Designing a minibinder against a bacterial thioredoxin family protein

A leucine on one of the target's helices is the most distinctive residue of this site, lying between a pair of acidic residues and a stretch of valine and isoleucine side chains. The target is a bacterial thioredoxin family protein, and the binder is an 87-residue miniprotein that meets it with a four-stranded sheet. All structures and binding effects here are computed estimates, and only experiments could confirm them.

Target sequence: MSIFNLKKEKSTEKKSTGENVSENINKSNSTSCLSIKILGSGCDKCDDLKNNTDEAIKELNINATVEHVEDLVEIVKYGVMSSPALVVNEKVVSLGRVLKKQEVEEILKKYI

Starting binder sequence: QLKVFRVRLGEYIFILAQMIDSKGNFRALIALVRDGEMRYFSFKIKKSELTERIRRRKLRRMIEKFRREFGNNPYAREFLREVERLQ

Modelled complex:
Amino acid sequence: MSIFNLKKEKSTEKKSTGENVSENINKSNSTSCLSIKILGSGCDKCDDLKNNTDEAIKELNINATVEHVEDLVEIVKYGVMSSPALVVNEKVVSLGRVLKKQEVEEILKKYI
Amino acid sequence: QLKVFRVRLGEYIFILAQMIDSKGNFRALIALVRDGEMRYFSFKIKKSELTERIRRRKLRRMIEKFRREFGNNPYAREFLREVERLQ
Repeated sequence: MSIFNLKKEKSTEKKSTGENVSENINKSNSTSCLSIKILGSGCDKCDDLKNNTDEAIKELNINATVEHVEDLVEIVKYGVMSSPALVVNEKVVSLGRVLKKQEVEEILKKYI
Repeated sequence: QLKVFRVRLGEYIFILAQMIDSKGNFRALIALVRDGEMRYFSFKIKKSELTERIRRRKLRRMIEKFRREFGNNPYAREFLREVERLQ
């Protein structure tokens, strides 16, 4: 039986094909605030990902909110199938991995 | 640990999911999604009450509620057959 992920298709394809050049130009600096969510149970891996994400935000000196989402209904609505998951501006950017600080930094640089 | 079984059948997405939350509580959900709208049944078992027997009983009860609500849908019946194989 096949498994489908509606949210994954929605977020990934639209971002990559959109040619968001104008978005990058218009999203300069002080009024921008990234929405960052870490999805999963409160396991050590989720805590590690959150800590690495907090460190990356601090290193890049960016304006962001960070929320740890542990509600199963909400997690499932994102269509993720493994945890921890990292979500930036409602796009799932990582699944089932504890990203190191530098890896999170590289991802977040795309949004600043 | 999050475990998800998710399948598309016709115009529907069916989901069976479970996890242990940060307090050690067991949580489970069974759902049907159509046109972006999710209908679901869920339950939680406190860590202090969590046994394999109680987990299986509540899981079966949740699945039975889903069958009663959606069992006239042939796609839901197909999903439920696969769910029983996972048990």

That leucine is target L72, which the binder initially covers with M19 and L29. Further along the helix, target V73, V76 and K77 meet binder Y40, I15 and M38, respectively. Binder L2 and V4 rest against the target's M81–S83 loop, while binder I20 and S22 hydrogen-bond to target S41 and E70. Every swap is in the binder, and each variant is built on and compared with the baseline, the best design up to that point.

1. R6M replaces an arginine on the binder's first strand that has no lasting contact with the target. The swap is expected to make little difference to binding, and the baseline stays. Methionine does reach target I3 and M81, which suit its nonpolar side chain, but this flexible contact apparently adds too little to matter.

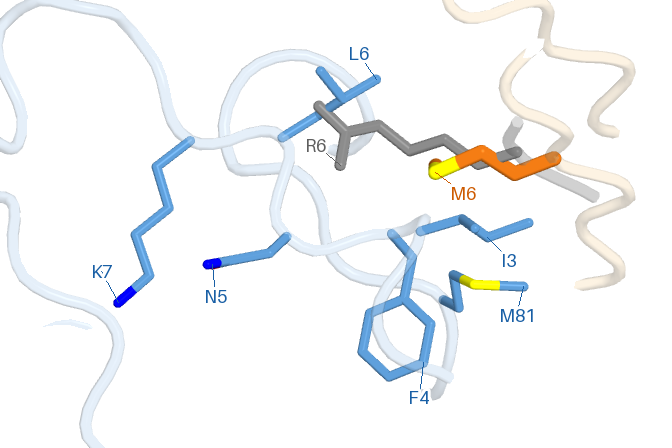
R6M near target I3, F4 and M81, with the old side chain in gray, the new one in orange and target residues in blue. Dashes in these pictures mark polar contacts in a single prediction; some don't hold up in repeat predictions, and the text doesn't count them.

2. D21Y+L29M changes an aspartate that grazes target S41, G42 and E70, and a leucine that lies across target L72, V73 and V76. Predicted binding is essentially unchanged, so neither swap is kept. M29 preserves the leucine's contacts, and Y21 leans on target E70 and hydrogen-bonds to the L72 backbone. Binder R27 gains a salt bridge with target D71, but binder S22 loses a hydrogen bond to E70. The gains and the loss may cancel.

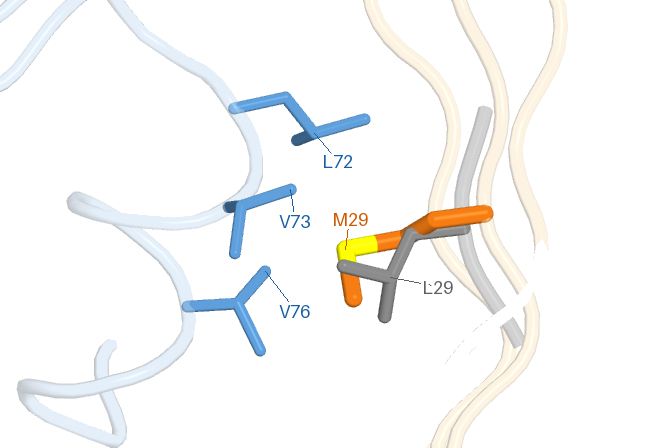
L29M beside target L72, V73 and V76.

3. M38I+E82V alters a fourth-strand methionine resting on target K77 and a glutamate on the binder's second helix with no stable target contact. The pair is expected neither to help nor to hurt, and is set aside. The binder settles in a different position, where I38 only brushes target V76 and K77 and V82 still has no partner. Close contact from residue 38 seems dispensable in this arrangement.

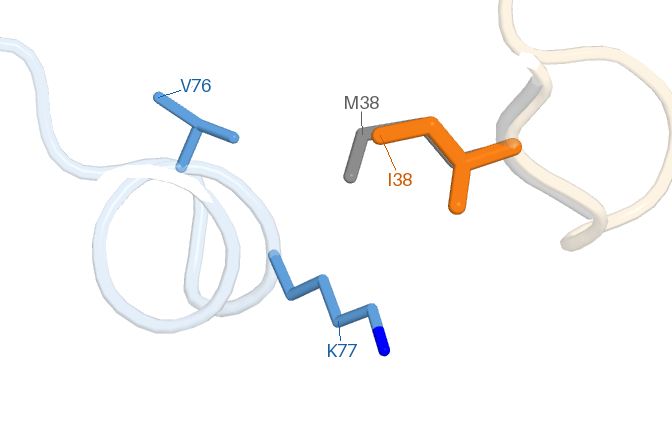
M38I near target V76 and K77, with the old binder superimposed on the new pose.

4. L2V+R6A shortens the leucine against target S82 and S83, along with the unengaged arginine. This is expected to hurt, and the baseline stands. V2 touches target G40 and S83 but no longer S82, while A6 meets target M81 and binder D21 moves against target E70. Valine may fill the space beside the serine loop less well, though the two swaps cannot be judged separately.

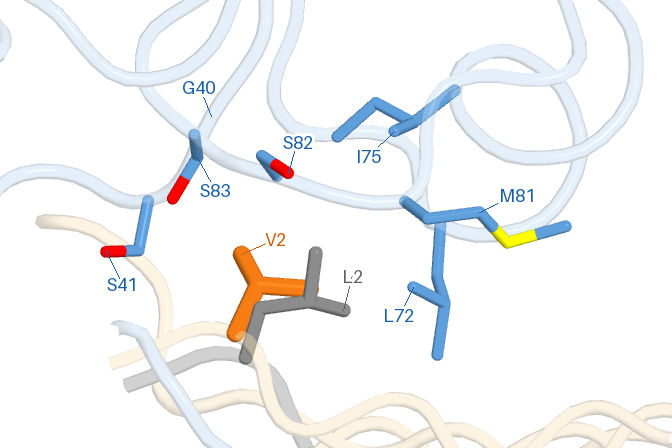
L2V among target G40, S41, M81, S82 and S83.

5. Q1S+R6M combines a change to the binder's first residue, which lightly touches target S41, with methionine in place of the free arginine. No appreciable effect on binding is expected, and the variant is dropped. S1 makes backbone and side-chain hydrogen bonds with target S41, and M6 contacts target I3, G79 and M81. Hydrogen bonds at an exposed chain end may gain little because water competes for the same groups.

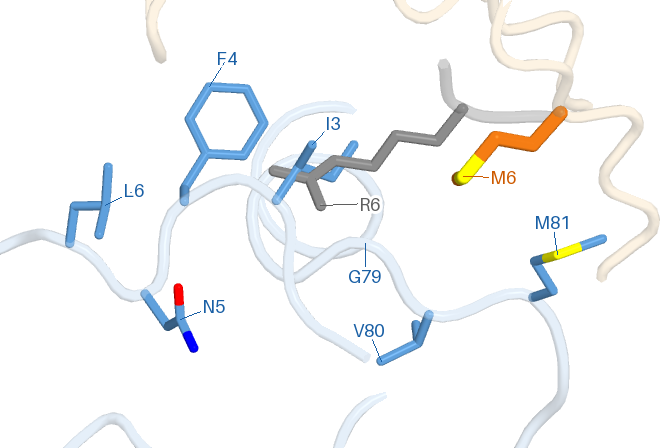
R6M beside target I3, G79 and M81.

6. F5P+V7A changes two first-strand residues, neither in sustained contact with the target. The combination is expected to hurt badly and is discarded. The model can no longer place the binder reliably, so there are no new contacts to interpret. The damage is probably to the binder's own fold: proline lacks the backbone NH used in strand pairing, and alanine removes bulk that may support the core.

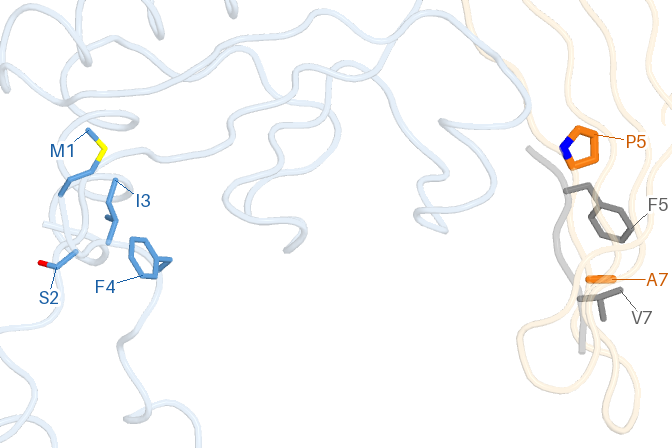
F5P+V7A with target M1, S2, I3 and F4.

7. R6K+I15R exchanges the unengaged arginine for lysine and puts arginine in place of the second-strand isoleucine touching target V76. These swaps are expected to hurt binding, so the baseline holds. The binder repositions, K6 meets target M81, and R15 stays against V76 while hydrogen-bonding to its backbone. Bringing a charge onto this nonpolar surface may cost more than the bond returns, although I15R is not tested alone.

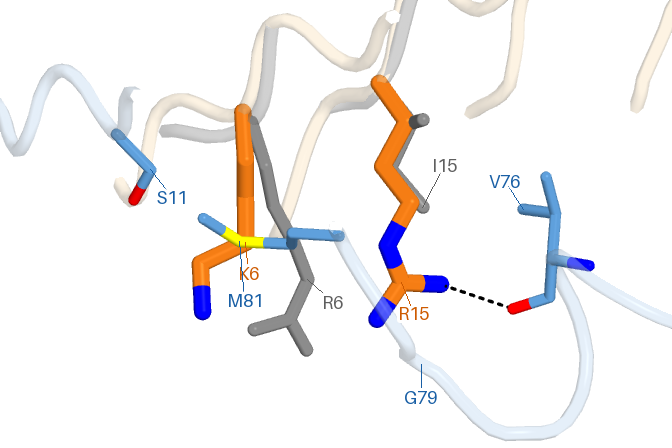
R6K+I15R near target V76, G79 and M81, with the old binder overlaid on the new pose.

8. R6G+D21I removes the free arginine's side chain and replaces the aspartate that skims target S41, G42 and E70. The pair is expected to hurt and is not carried forward. In a displaced pose, G6 just reaches target L6 and I21 has only glancing contact with target S41 and E70, though binder R27 pairs with target D71. The contacts do not explain the decline. Glycine may loosen the strand, or isoleucine may suit its polar surroundings poorly.

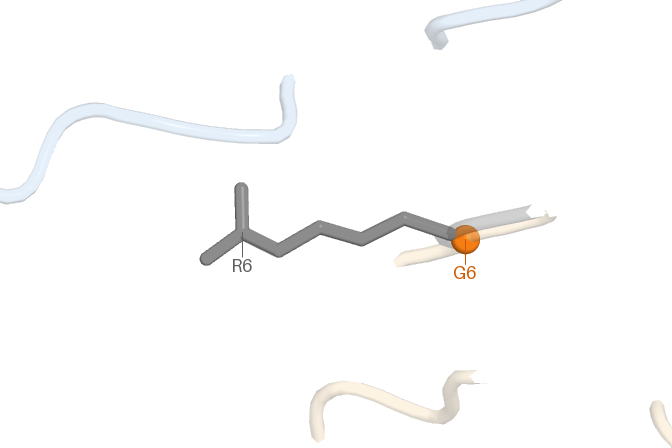
R6G, with the old binder superimposed on the new pose and no target residue near enough to draw.

9. R8Q neutralizes another first-strand arginine without a consistent target partner. Binding is expected to stay much the same, and so does the baseline. The binder moves, but Q8 finds no partner either, suggesting that this charge contributes little at this stage.

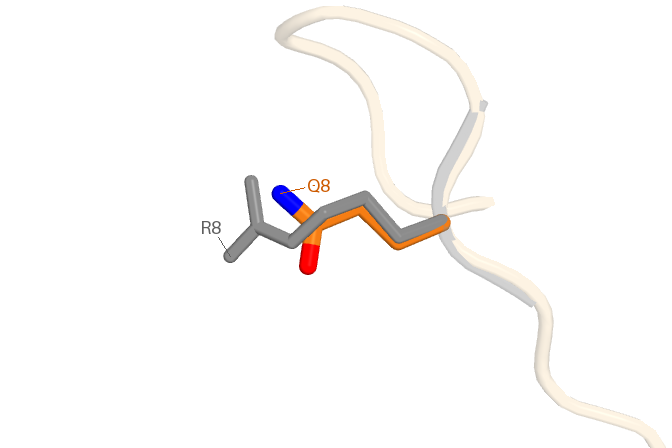
R8Q, with the old binder overlaid on the new pose and no target residue within drawing range.

10. Y40L replaces the fourth-strand tyrosine that rests against target V73. This single swap is expected to hurt severely, and the tyrosine stays. No dependable bound arrangement emerges. Since leucine is also hydrophobic, that property alone appears insufficient. The broad ring may be needed to cover V73, to brace the binder's sheet, or both.

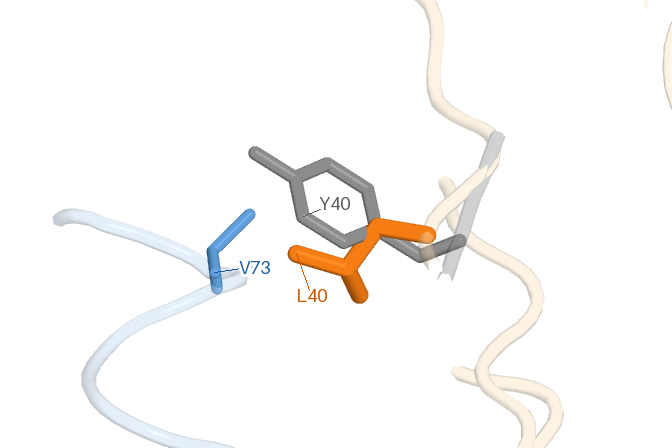
Y40L beside target V73, with the variant placed on the earlier design's pose.

11. R8F+Q18G changes the partnerless arginine at position 8 and a second-strand glutamine that grazes target L72. The expected effect is neutral, and neither swap is retained. The binder shifts, F8 lies against target K15, and G18 remains at the fringe of L72. K15 belongs to the target's lysine-rich, probably flexible N-terminal stretch, which may offer little support at that point.

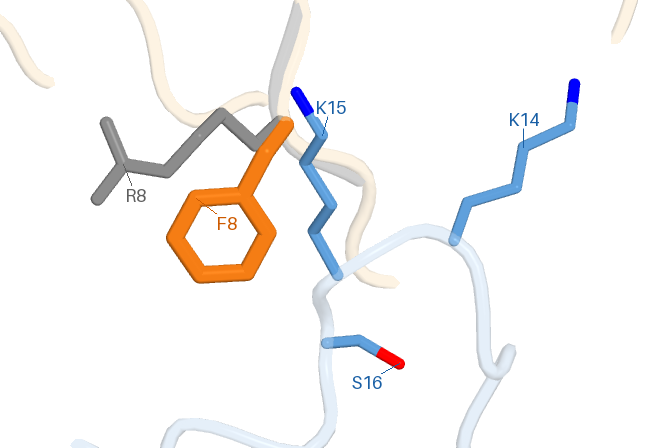
R8F near target K14, K15 and S16, with the old binder superimposed on the new pose.

12. V4I+R6W enlarges the valine touching target M81 and puts tryptophan in place of the unengaged arginine. Together they are expected to help, and this variant becomes the baseline. Binder I4 keeps the M81 contact, W6 lies against target I3 and M81, and binder I13 and I15 now meet target F4. A broad, rigid ring may organize this hydrophobic cluster better than methionine, which also reaches I3 and M81. The comparison does not separate W6 from I4, however.

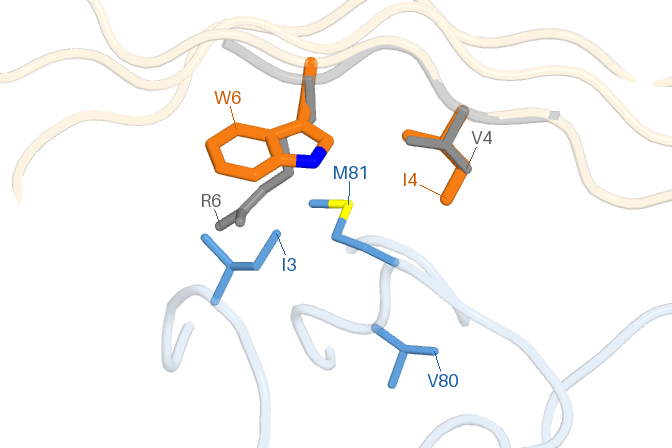
V4I+R6W beside target I3, V80 and M81, with the old binder overlaid on the new pose.

13. I4V+L9R returns the residue against target M81 to valine and replaces a first-strand leucine that has no regular target contact. This is expected to help, and the new baseline carries R6W+L9R. V4 still touches M81, R9 has no steady partner, and binder R27 forms a salt bridge with target D71. Isoleucine at position 4 thus appears unnecessary. Any benefit from R9 is probably indirect, and the contacts do not show which swap is responsible.

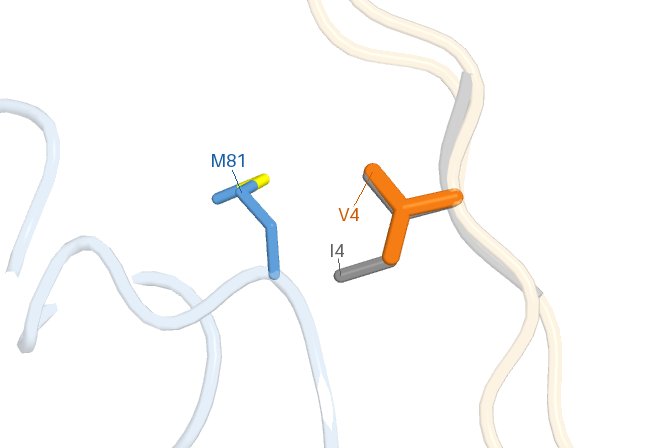
I4V beside target M81, with the old binder superimposed on the new pose.

14. V4W+M38L changes the valine on target M81 and the methionine that now spans target L6, V76 and K77. The pair is expected to hurt greatly and is rejected. W4 reaches target I75, V76 and M81 and hydrogen-bonds to the M81 backbone, while L38 retains only V76. Binder Q1 gains target C43, and binder I15 trades V76 for M81. Binder L2 loses target S82, and binder M19 loses I75. The bulky ring may crowd out its neighbours, though L38 could share the blame.

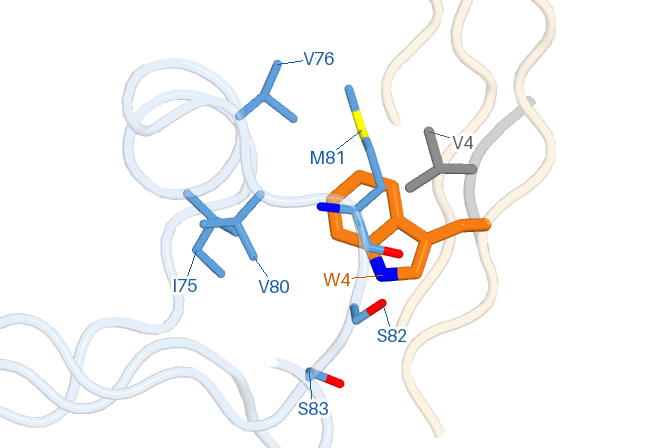
V4W among target I75, V76, M81, S82 and S83.

15. R27E reverses the charge of a third-strand arginine that pairs with target D71 and leans on L72. Little change in binding is expected, and the baseline is kept. E27 sits near the like-charged D71 but still touches L72 and adds a hydrogen bond to its backbone, while binder M19 loses contact with target E70. The new bond may offset the repulsion, and the arginine's salt bridge seems to be worth little.

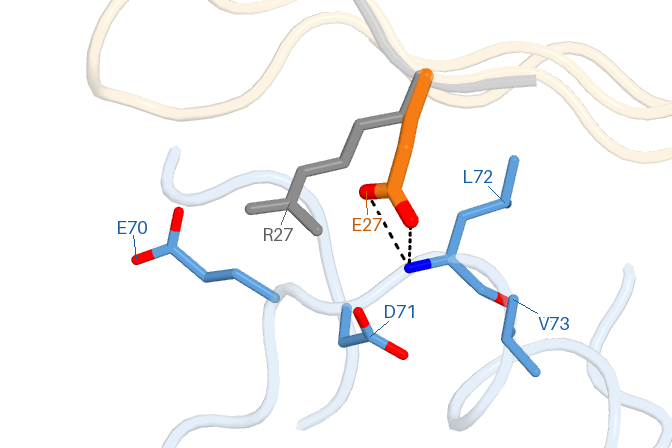
R27E beside target E70, D71 and L72.

16. A17M+D35Y enlarges a second-strand alanine against target L72 and replaces a loop aspartate that brushes target K7. The variant is expected to bind about as well as the baseline and is not adopted. M17 extends across target L72, I75, V76 and M81, binder I15 gains M81, and Y35 has no lasting contact. However, binder M19 loses target I75, and binder R27 exchanges its D71 salt bridge for contact and a backbone hydrogen bond with target E70. The methionine probably redistributes packing more than it adds to it.

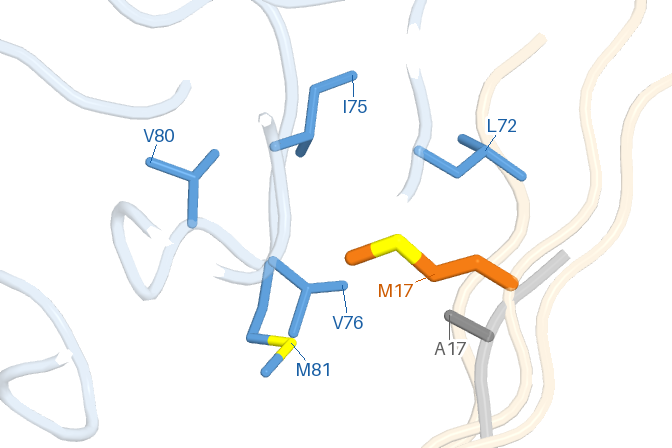
A17M among target L72, I75, V76 and M81.

17. R27Q puts a neutral amide in place of the arginine that pairs with target D71 and touches L72. The swap is expected to help and joins R6W+L9R in the baseline. Q27 keeps the L72 contact and hydrogen-bonds to the backbone of both target E70 and L72, while binder K44 takes over the salt bridge with D71. Glutamine can donate and accept hydrogen bonds, and it probably satisfies this backbone without the repulsion that glutamate brings.

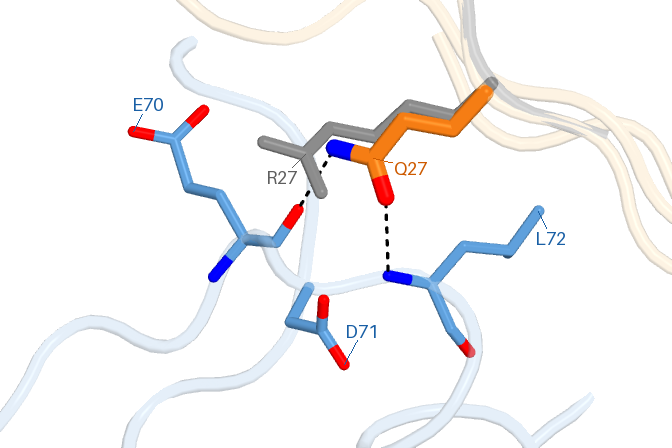
R27Q beside target E70, D71 and L72.

18. M38Q+Y40R makes two fourth-strand residues polar, the methionine against target L6 and K77 and the tyrosine against target V73. The result is expected to hurt sharply, leaving the baseline unchanged. The binder has no trustworthy placement on the target. As with Y40L, losing the aromatic ring is a plausible cause, although M38Q may contribute.

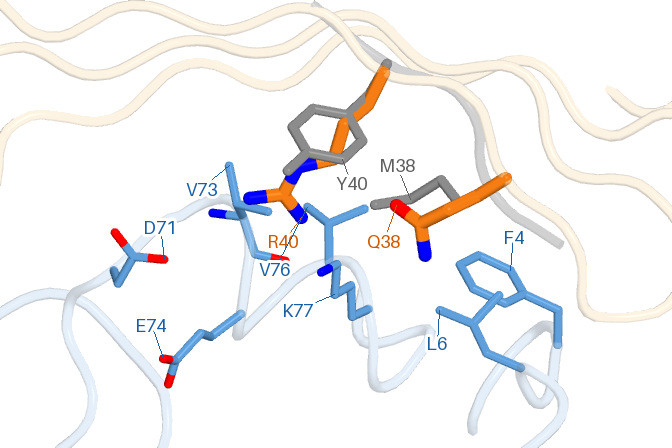
M38Q+Y40R near target L6, V73, V76 and K77, with the variant placed on the earlier design's pose.

The best design overall is variant 17, which differs from the start by R6W+L9R+R27Q. It is predicted to bind far better than the starting binder, and its interface is modelled with confidence.

Final binder sequence: QLKVFWVRRGEYIFILAQMIDSKGNFQALIALVRDGEMRYFSFKIKKSELTERIRRRKLRRMIEKFRREFGNNPYAREFLREVERLQ

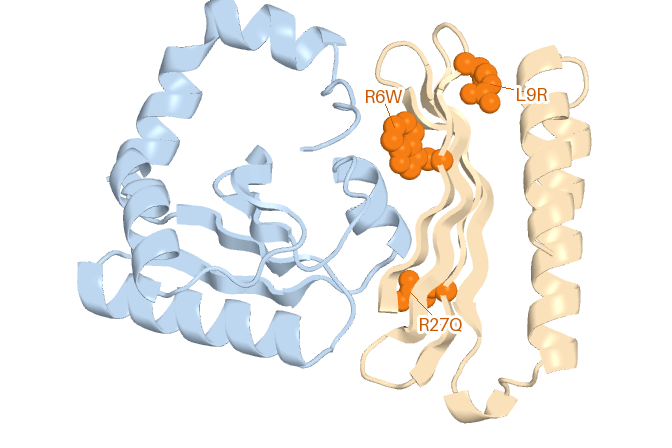
The whole final complex, with the target in pale blue, the binder in pale orange and the side chains that differ from the start as orange spheres.

The predictions favor a nonpolar sheet face over target L72, V73, I75 and V76, supplied by binder I15, A17, M19 and L29, with tyrosine at position 40 against V73. On the M81–S83 loop, they favor leucine at binder position 2 and a compact branched residue at 4. Tryptophan at 6 links M81 to target I3, while binder I13, I15 and V33 meet target F4 and binder M38 spans target L6 and K77. At the acidic edge, they favor neutral hydrogen-bonding groups, binder S22 for target E70 and Q27 for the neighbouring backbone, with binder K44 pairing with D71.

The clearest predicted risk is replacing Y40. Judging from combined swaps, it also seems best to avoid a bulky ring at position 4, a charge at 15, a shorter side chain at 2, and proline or glycine in the first strand. Extra contacts offer little predicted benefit when they displace existing ones.